# Minibinder mutants against a bacterial flavin reductase family protein

Target, a flavin reductase family protein: MSDAALIDARLFRSTMGRFATGVTVVTVSHDDGYPHAITVNAFLSVSLDPPLVLVSINNRSRMNTHLHLGKRYGINVLAASQEEHSRHFGGRPVEGLEVNWLPRLDTDAPLLDGCVAHIVARVVDIHPAGDHTLYALLRWEI

Starting minibinder, 65 residues: MIEFPNIDALFAWLEKRVFFTQPVPPVNEGADYRQYLATVRDKRTGEIRRFLITVFPDRVLLNEL

Folding the sequences together gives this model.
Amino acid sequence: MSDAALIDARLFRSTMGRFATGVTVVTVSHDDGYPHAITVNAFLSVSLDPPLVLVSINNRSRMNTHLHLGKRYGINVLAASQEEHSRHFGGRPVEGLEVNWLPRLDTDAPLLDGCVAHIVARVVDIHPAGDHTLYALLRWEI
Amino acid sequence: MIEFPNIDALFAWLEKRVFFTQPVPPVNEGADYRQYLATVRDKRTGEIRRFLITVFPDRVLLNEL
Repeated sequence: MSDAALIDARLFRSTMGRFATGVTVVTVSHDDGYPHAITVNAFLSVSLDPPLVLVSINNRSRMNTHLHLGKRYGINVLAASQEEHSRHFGGRPVEGLEVNWLPRLDTDAPLLDGCVAHIVARVVDIHPAGDHTLYALLRWEI
Repeated sequence: MIEFPNIDALFAWLEKRVFFTQPVPPVNEGADYRQYLATVRDKRTGEIRRFLITVFPDRVLLNEL
């Protein structure tokens, strides 16, 4: 592989890393007081006005029972150091993992500590999409 | 008991000293106040500590349980 091709591949991986690797954990407070969380790899910023984001949730996920119109949810963009959190909430539990939360009094939108970014969003539209359901979420400033 | 002018000041103080191990749920309310229970881990010792947070319109109280 030439140096020019290697540089292009490195730039491509870096660019896709910043854009495609926004691994997120969607978090919600359940009525039982326990926060629910699921790792989502399909996140898209859709619109600036109104500020909309889109998440895609596998239909087998219990998270679909919590993502209803008007519900507020946390979208937590994981840091590179949080690979264990990604696995844990993605269905591969990590024994002894410490899960820390941002200090908040509003339990409608729990937020994970240590993340690169947070969005508190409200579900405004829901669309079936094959074996997934798409949720259009109004972005709230953090 | 420690008194703070608002919830932001309280959380700024706690963030230097503890990790929040779960969301801070409400546990009681009255006509002019609400109370919350913070379950935290001390950053220095690793000890689990519990605090009652009482929020009034003009001040916030922190009591360790």

The site is mostly a long target loop region running from E98 to D113, with G33 and P35 in a neighboring strand. From helix 1 of the starting binder, I7 meets target L105, F11 lies across target P103, R104 and L105, and E15 rests against target P103. In binder strand 2, F19 contacts target N100, while F20 contacts target P103 and shares a backbone hydrogen bond with target W101. Binder P23 sits among target P35, W101 and P110, and binder V24 and Y36 lean on target L105.

All structures and binding outcomes here come from computation, not experiment. Each mutant is made from and compared with the template, meaning the best design so far, and mutations always refer to the binder.

## 1. F11L

For F11L, the predicted binding verdict is unfavorable. The phenylalanine in helix 1 spans target P103, R104 and L105, whereas the leucine mutant cannot be placed reliably on the target. Leucine is still hydrophobic, but it probably covers this stretch less well than a flat ring. The starting design remains the template.

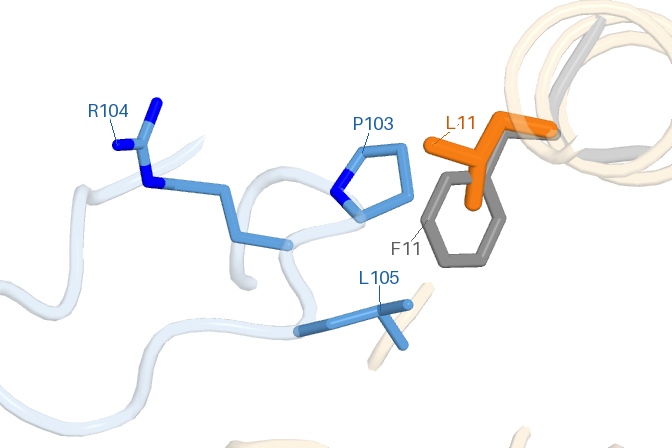
F11L laid onto the template's pose, with the old side chain gray, the new one orange and target P103, R104 and L105 blue. Dashes in these pictures mark polar contacts in a single prediction; the text goes by what most predictions agree on, which may be fewer bonds.

## 2. E15R

The E15R variant gains a great deal of predicted affinity. Arginine keeps this helix position's contact with target P103 and adds a salt bridge to target D113, while binder V24 now reaches P103 too. Glutamate near D113 is probably repelled, so the benefit may come from removing the negative charge as well as from the new pairing. E15R enters the template.

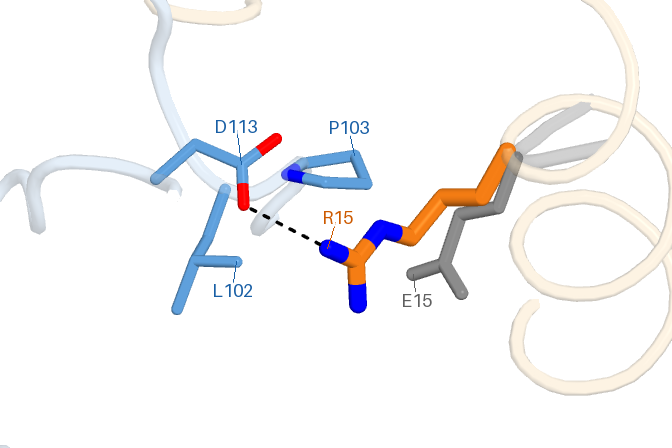
E15R beside target L102, P103 and D113.

## 3. F20P/P23T

In silico, F20P/P23T should sharply lower affinity for the target. No dependable bound arrangement emerges. Proline lacks an amide hydrogen and restricts the backbone, which could disrupt the pairing of strand 2 with target W101. Threonine meanwhile replaces the loop ring that fits among target P35, W101 and P110. Either mutation could be responsible, and neither is kept.

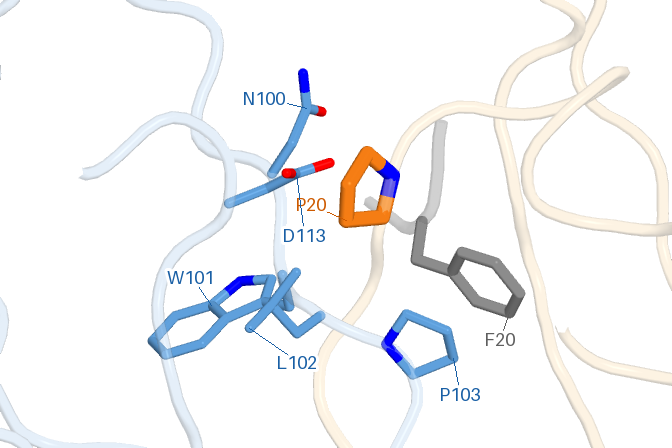
F20P laid onto the template's pose, near target N100, W101, L102, P103 and D113.

## 4. F19N/P23A

Relative to the template, F19N/P23A is predicted to bind worse. Asparagine in strand 2 still contacts target N100, but alanine in the loop only grazes target P35 and W101 and no longer reaches P110. Both mutations remove nonpolar surface, a plausible cost that this pair alone cannot divide between them. The template is unchanged.

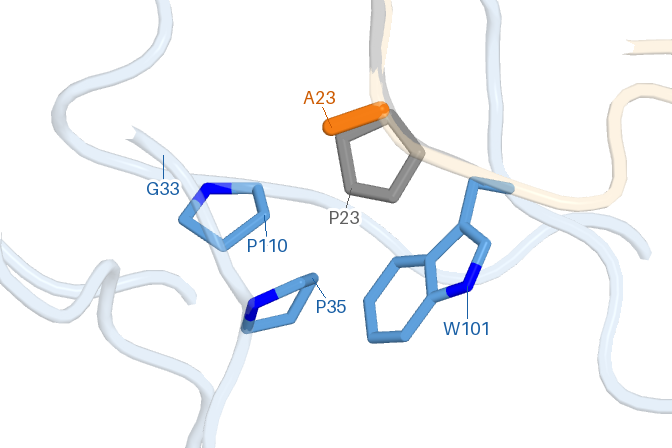
P23A with target G33, P35, W101 and P110.

## 5. F20I

Looking at F20I, the computed binding verdict is strongly unfavorable. Isoleucine preserves the backbone hydrogen bond to target W101 and lies against both W101 and P103, but binder V24 loses its contact with P103. A side chain that branches at the beta carbon, right beside the backbone, may shift how strand 2 and the following loop sit. F20 stays.

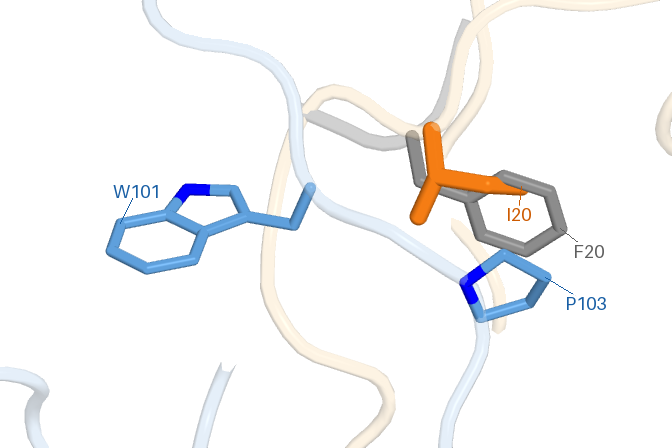
F20I against target W101 and P103.

## 6. E29P

The E29P variant is expected to lose much of its affinity. E29, in strand 3, has no lasting contact with the target, yet the mutant has no trustworthy docked position. Lost side-chain contacts cannot explain this. Proline suits most strand positions poorly, so it may distort the binder's own fold. The mutation is dropped.

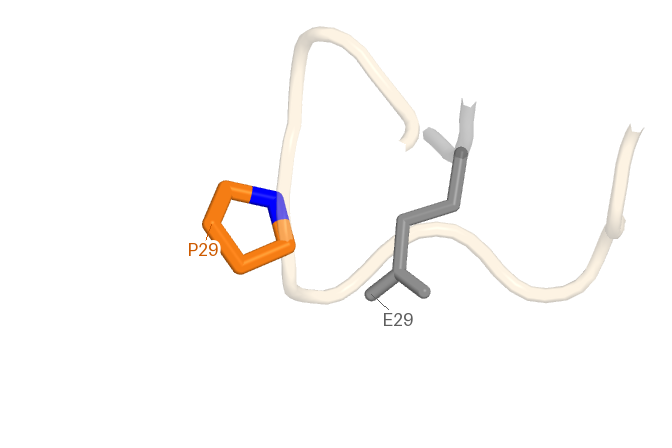
E29P laid onto the template's pose, with no target residue close enough to draw.

## 7. V24Q/Y36W

In silico, V24Q/Y36W should weaken binding considerably. The loop valine rests on target P103, while glutamine leaves it and merely brushes target T107. In strand 4, tryptophan retains the tyrosine's contact with target L105. Losing a compact hydrophobic contact is one likely cost, though the bulkier ring may also contribute. Neither mutation is carried forward.

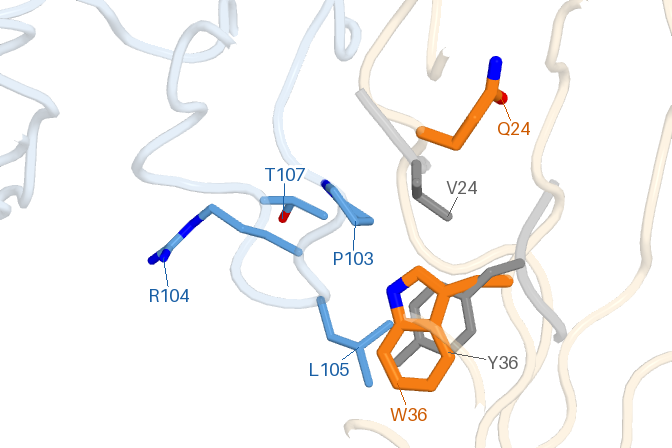
V24Q/Y36W with target P103, R104, L105 and T107.

## 8. F20V

Compared with the template, F20V is predicted to bind far worse. Like isoleucine, valine keeps the backbone bond to target W101 and touches W101 and P103, while binder V24 comes away from P103. The shared pattern suggests that beta branching fits badly here, although such residues generally favor strands. The template keeps F20.

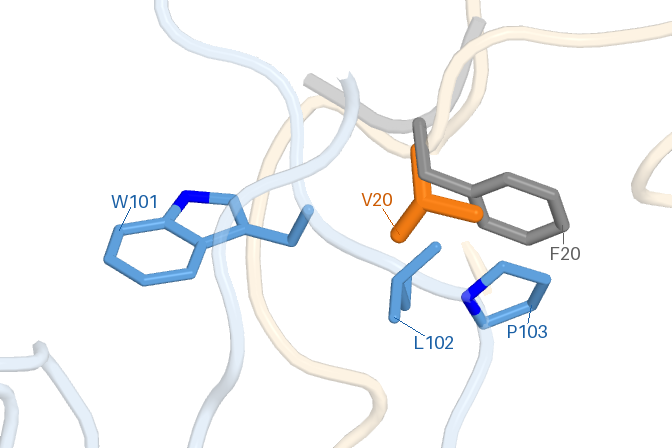
F20V next to target W101, L102 and P103.

## 9. F19N

For F19N alone, the modelled binding verdict is strongly unfavorable. With the ring that lies against target N100 replaced by a small polar amide, the binder finds no convincing placement, suggesting that F19 helps seat strand 2. The contacts do not explain why F19N/P23A suffers less than this single mutant. F19 is retained.

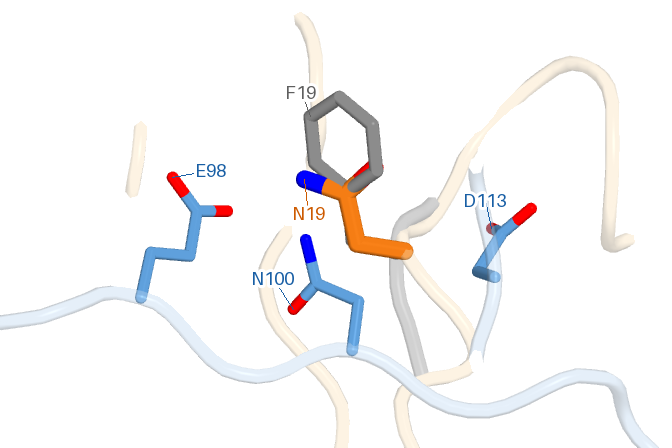
F19N laid onto the template's pose, near target E98, N100 and D113.

## 10. I7L/T21S

The I7L/T21S variant suffers a large loss of predicted affinity. In the template, I7 in helix 1 meets target L105, and loop residue T21 skims target V99, N100 and W101. The mutant's binding mode is uncertain. Both swaps look conservative, but each removes a beta branch and may alter local shape. Their effects are not separated, and both are discarded.

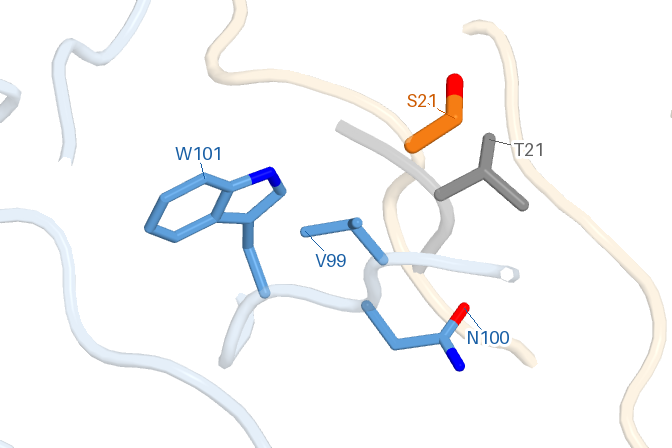
T21S alongside target V99, N100 and W101.

## 11. F11Y

In silico, F11Y should reduce affinity markedly. Tyrosine still spans target P103, R104 and L105 and adds a hydrogen bond to the L105 backbone. Binder L14, F19 and F20 gain contacts with target P103, D113 and W101, respectively. However, binder I7 leaves target L105, binder V24 leaves target P103, and the salt bridge from R15 to target D113 breaks. Accommodating the hydroxyl seems to shift the interface at a net cost, so F11 stays.

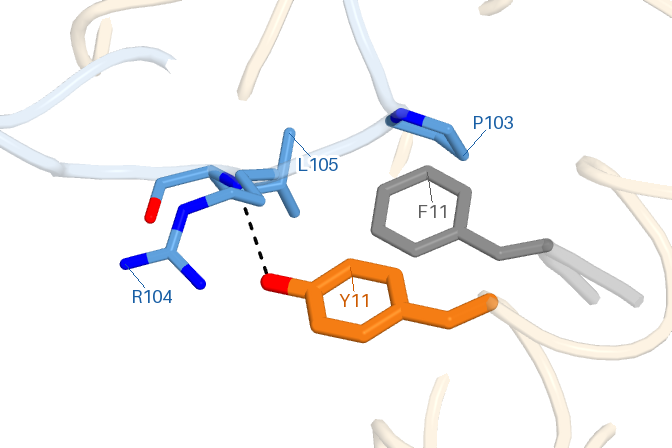
F11Y across target P103, R104 and L105.

## 12. I48R

Relative to the template, I48R is expected to bind better. Neither side chain at this strand 5 position holds a persistent target contact in this comparison, so direct contacts do not explain the gain. Added positive charge may complement acidic target residues such as E98. The template becomes E15R/I48R.

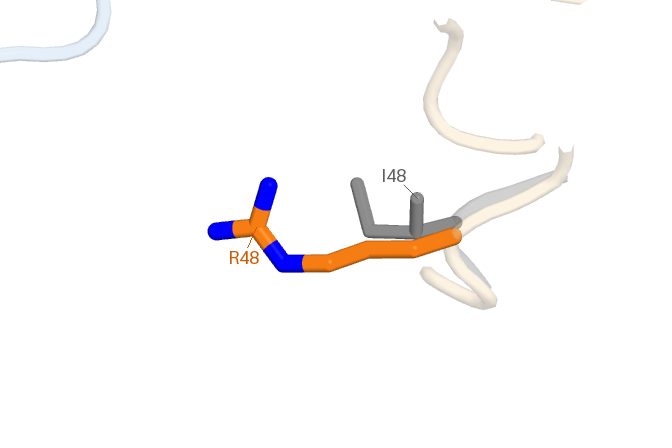
I48R, with no target residue near enough to be shown.

## 13. R15A

Looking at R15A, the predicted binding verdict is neutral. Alanine gives up the salt bridge to target D113 and hardly reaches target P103, and binder V24 also loses P103. That this costs so little suggests the benefit of E15R comes mainly from removing glutamate, with the salt bridge dispensable. Lacking a clear gain, the template keeps R15.

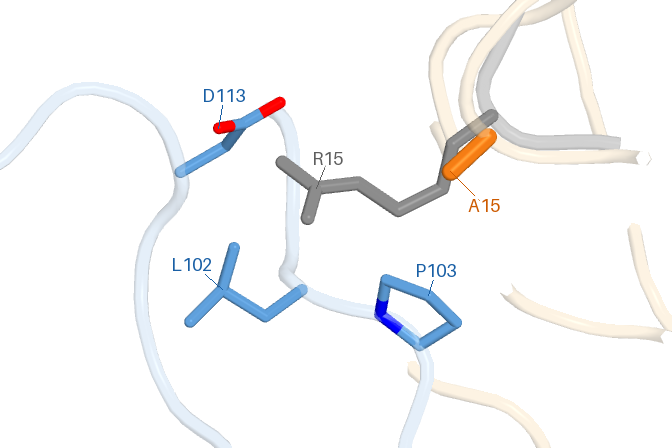
R15A beside target L102, P103 and D113.

## 14. F20W

The F20W variant loses substantial affinity in the prediction. Phenylalanine sits against target P103 with its backbone bonded to target W101, but the tryptophan mutant yields no reliable complex. The larger indole is probably too bulky for a place where the two backbones approach so closely. It is not adopted.

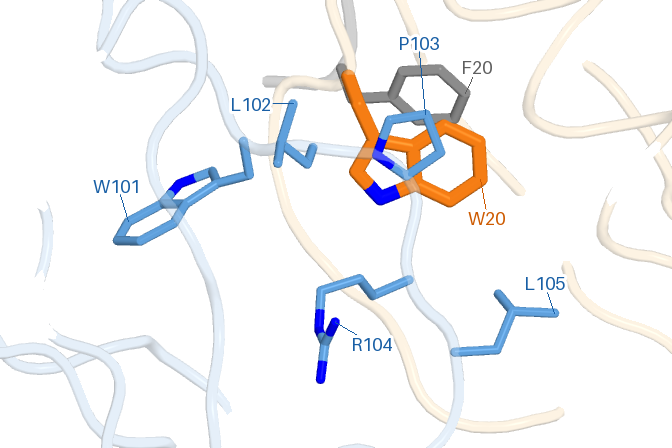
F20W with target W101, L102, P103, R104 and L105.

## 15. F11E/R41K

In silico, F11E/R41K should lower affinity steeply. Glutamate contacts target R104 and hydrogen-bonds to the L105 backbone, but lacks the ring's packing with P103 and L105. In strand 4, lysine preserves the salt bridge that R41 makes to target E98.

Binder L14, R15 and F19 pick up target P103, L102 and D113, respectively, while R15 loses its salt bridge and binder V24 loses target P103. The resemblance to F11Y points toward the polar group at position 11, although R41K is not tested alone. Both mutations are left out.

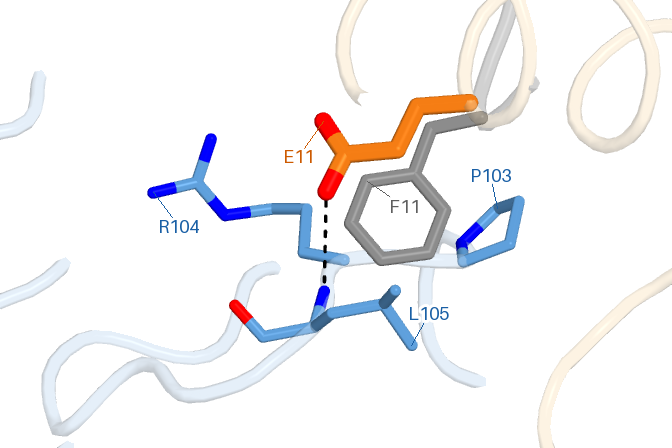
F11E with the old binder laid onto the new pose, beside target P103, R104 and L105.

## 16. P25R/E29K

Against the template, P25R/E29K is predicted to bind better. Both positions lie in strand 3. Proline lightly touches target T107, arginine brushes target G33 as well, and position 29 has no stable target contact before or after. Binder Y36 gains packing against T107. That contact or the more positive charge may help, but neither mutation can be credited separately. Both join the template.

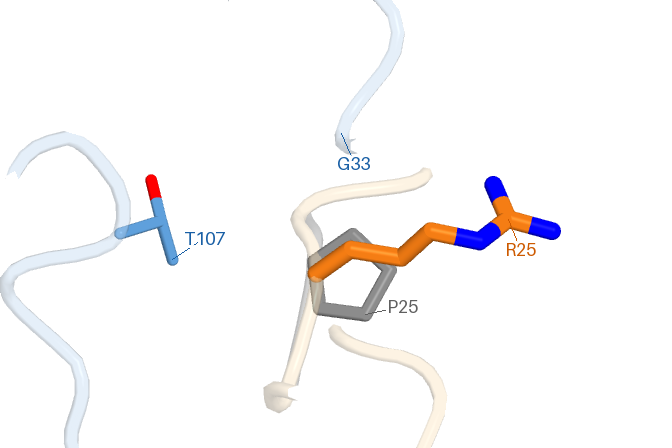
P25R near target G33 and T107.

## 17. P23K/V24P

For P23K/V24P, the computed binding verdict is strongly unfavorable. The template's loop sets P23 among target P35, W101 and P110 and V24 against target P103, whereas the mutant has no well-defined bound position. A long, charged lysine probably suits that ring-lined patch poorly, and moving the proline along by one residue may reshape the loop. The template stands.

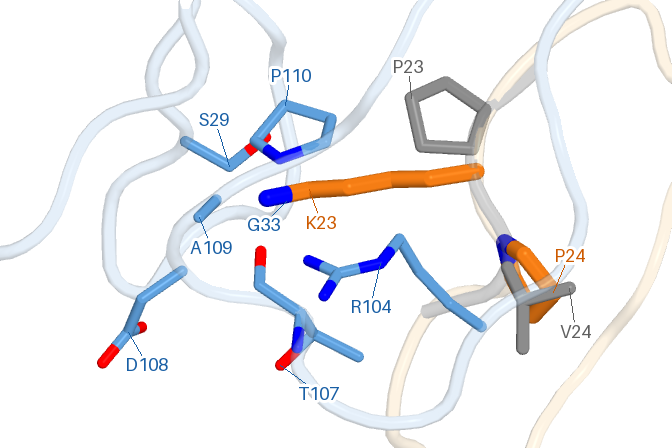
P23K/V24P laid onto the template's pose, with target residues including G33, R104, T107 and P110.

## 18. F20L

The F20L variant roughly keeps its predicted affinity. Like phenylalanine in the current template, leucine makes the backbone hydrogen bond to target W101 and nestles against W101 and P103. An aromatic ring thus seems unnecessary. Leucine and phenylalanine both branch at the gamma carbon, which may let them fit where isoleucine and valine do not. The template retains F20.

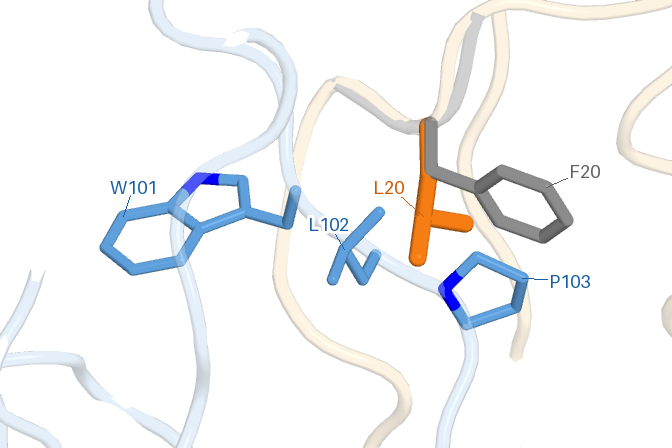
F20L against target W101, L102 and P103.

## The final design

The best design is E15R/P25R/E29K/I48R: MIEFPNIDALFAWLRKRVFFTQPVRPVNKGADYRQYLATVRDKRTGERRRFLITVFPDRVLLNEL

It is predicted to bind far better than the starting design, and its interface is modelled with confidence. Around the central contacts, binder R15 pairs with target D113, and binder P26 and Y36 rest against target T107. Target E98 touches binder T21 and forms salt bridges with binder R41 and R48, the latter not evident when I48R is first introduced.

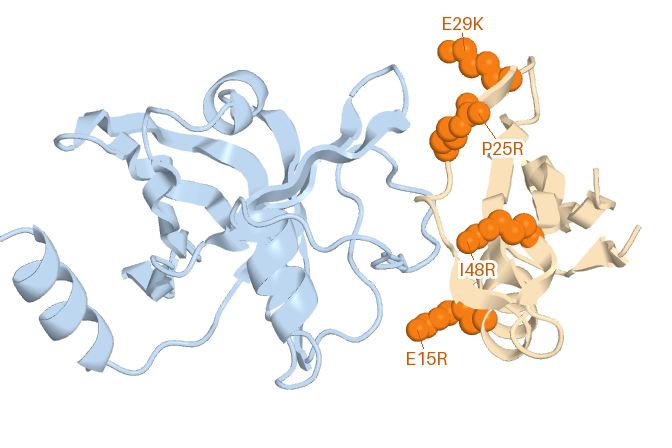
The final complex, with the target pale blue, the binder pale orange and the side chains that differ from the start as orange spheres.

## What this target wants from a binder

The predictions favor closely fitted nonpolar side chains along the target loop from N100 to L105. Binder position 11 does best with phenylalanine, ahead of leucine or a residue that adds a polar group. Position 20 takes phenylalanine or leucine, with its backbone bonded to target W101, and fares badly with beta-branched residues or tryptophan. Position 19 prefers phenylalanine to asparagine. Binder I7, P23, V24 and Y36 are also worth preserving, although the evidence for them comes from contacts and double mutants.

Around this core, the predictions favor less negative and more positive charge on the binder: arginine or alanine in place of glutamate at 15, arginine at 48, and R25 together with K29. They disfavor proline at strand position 29, even away from the target, and new hydrogen bonds that come at the expense of the existing hydrophobic fit.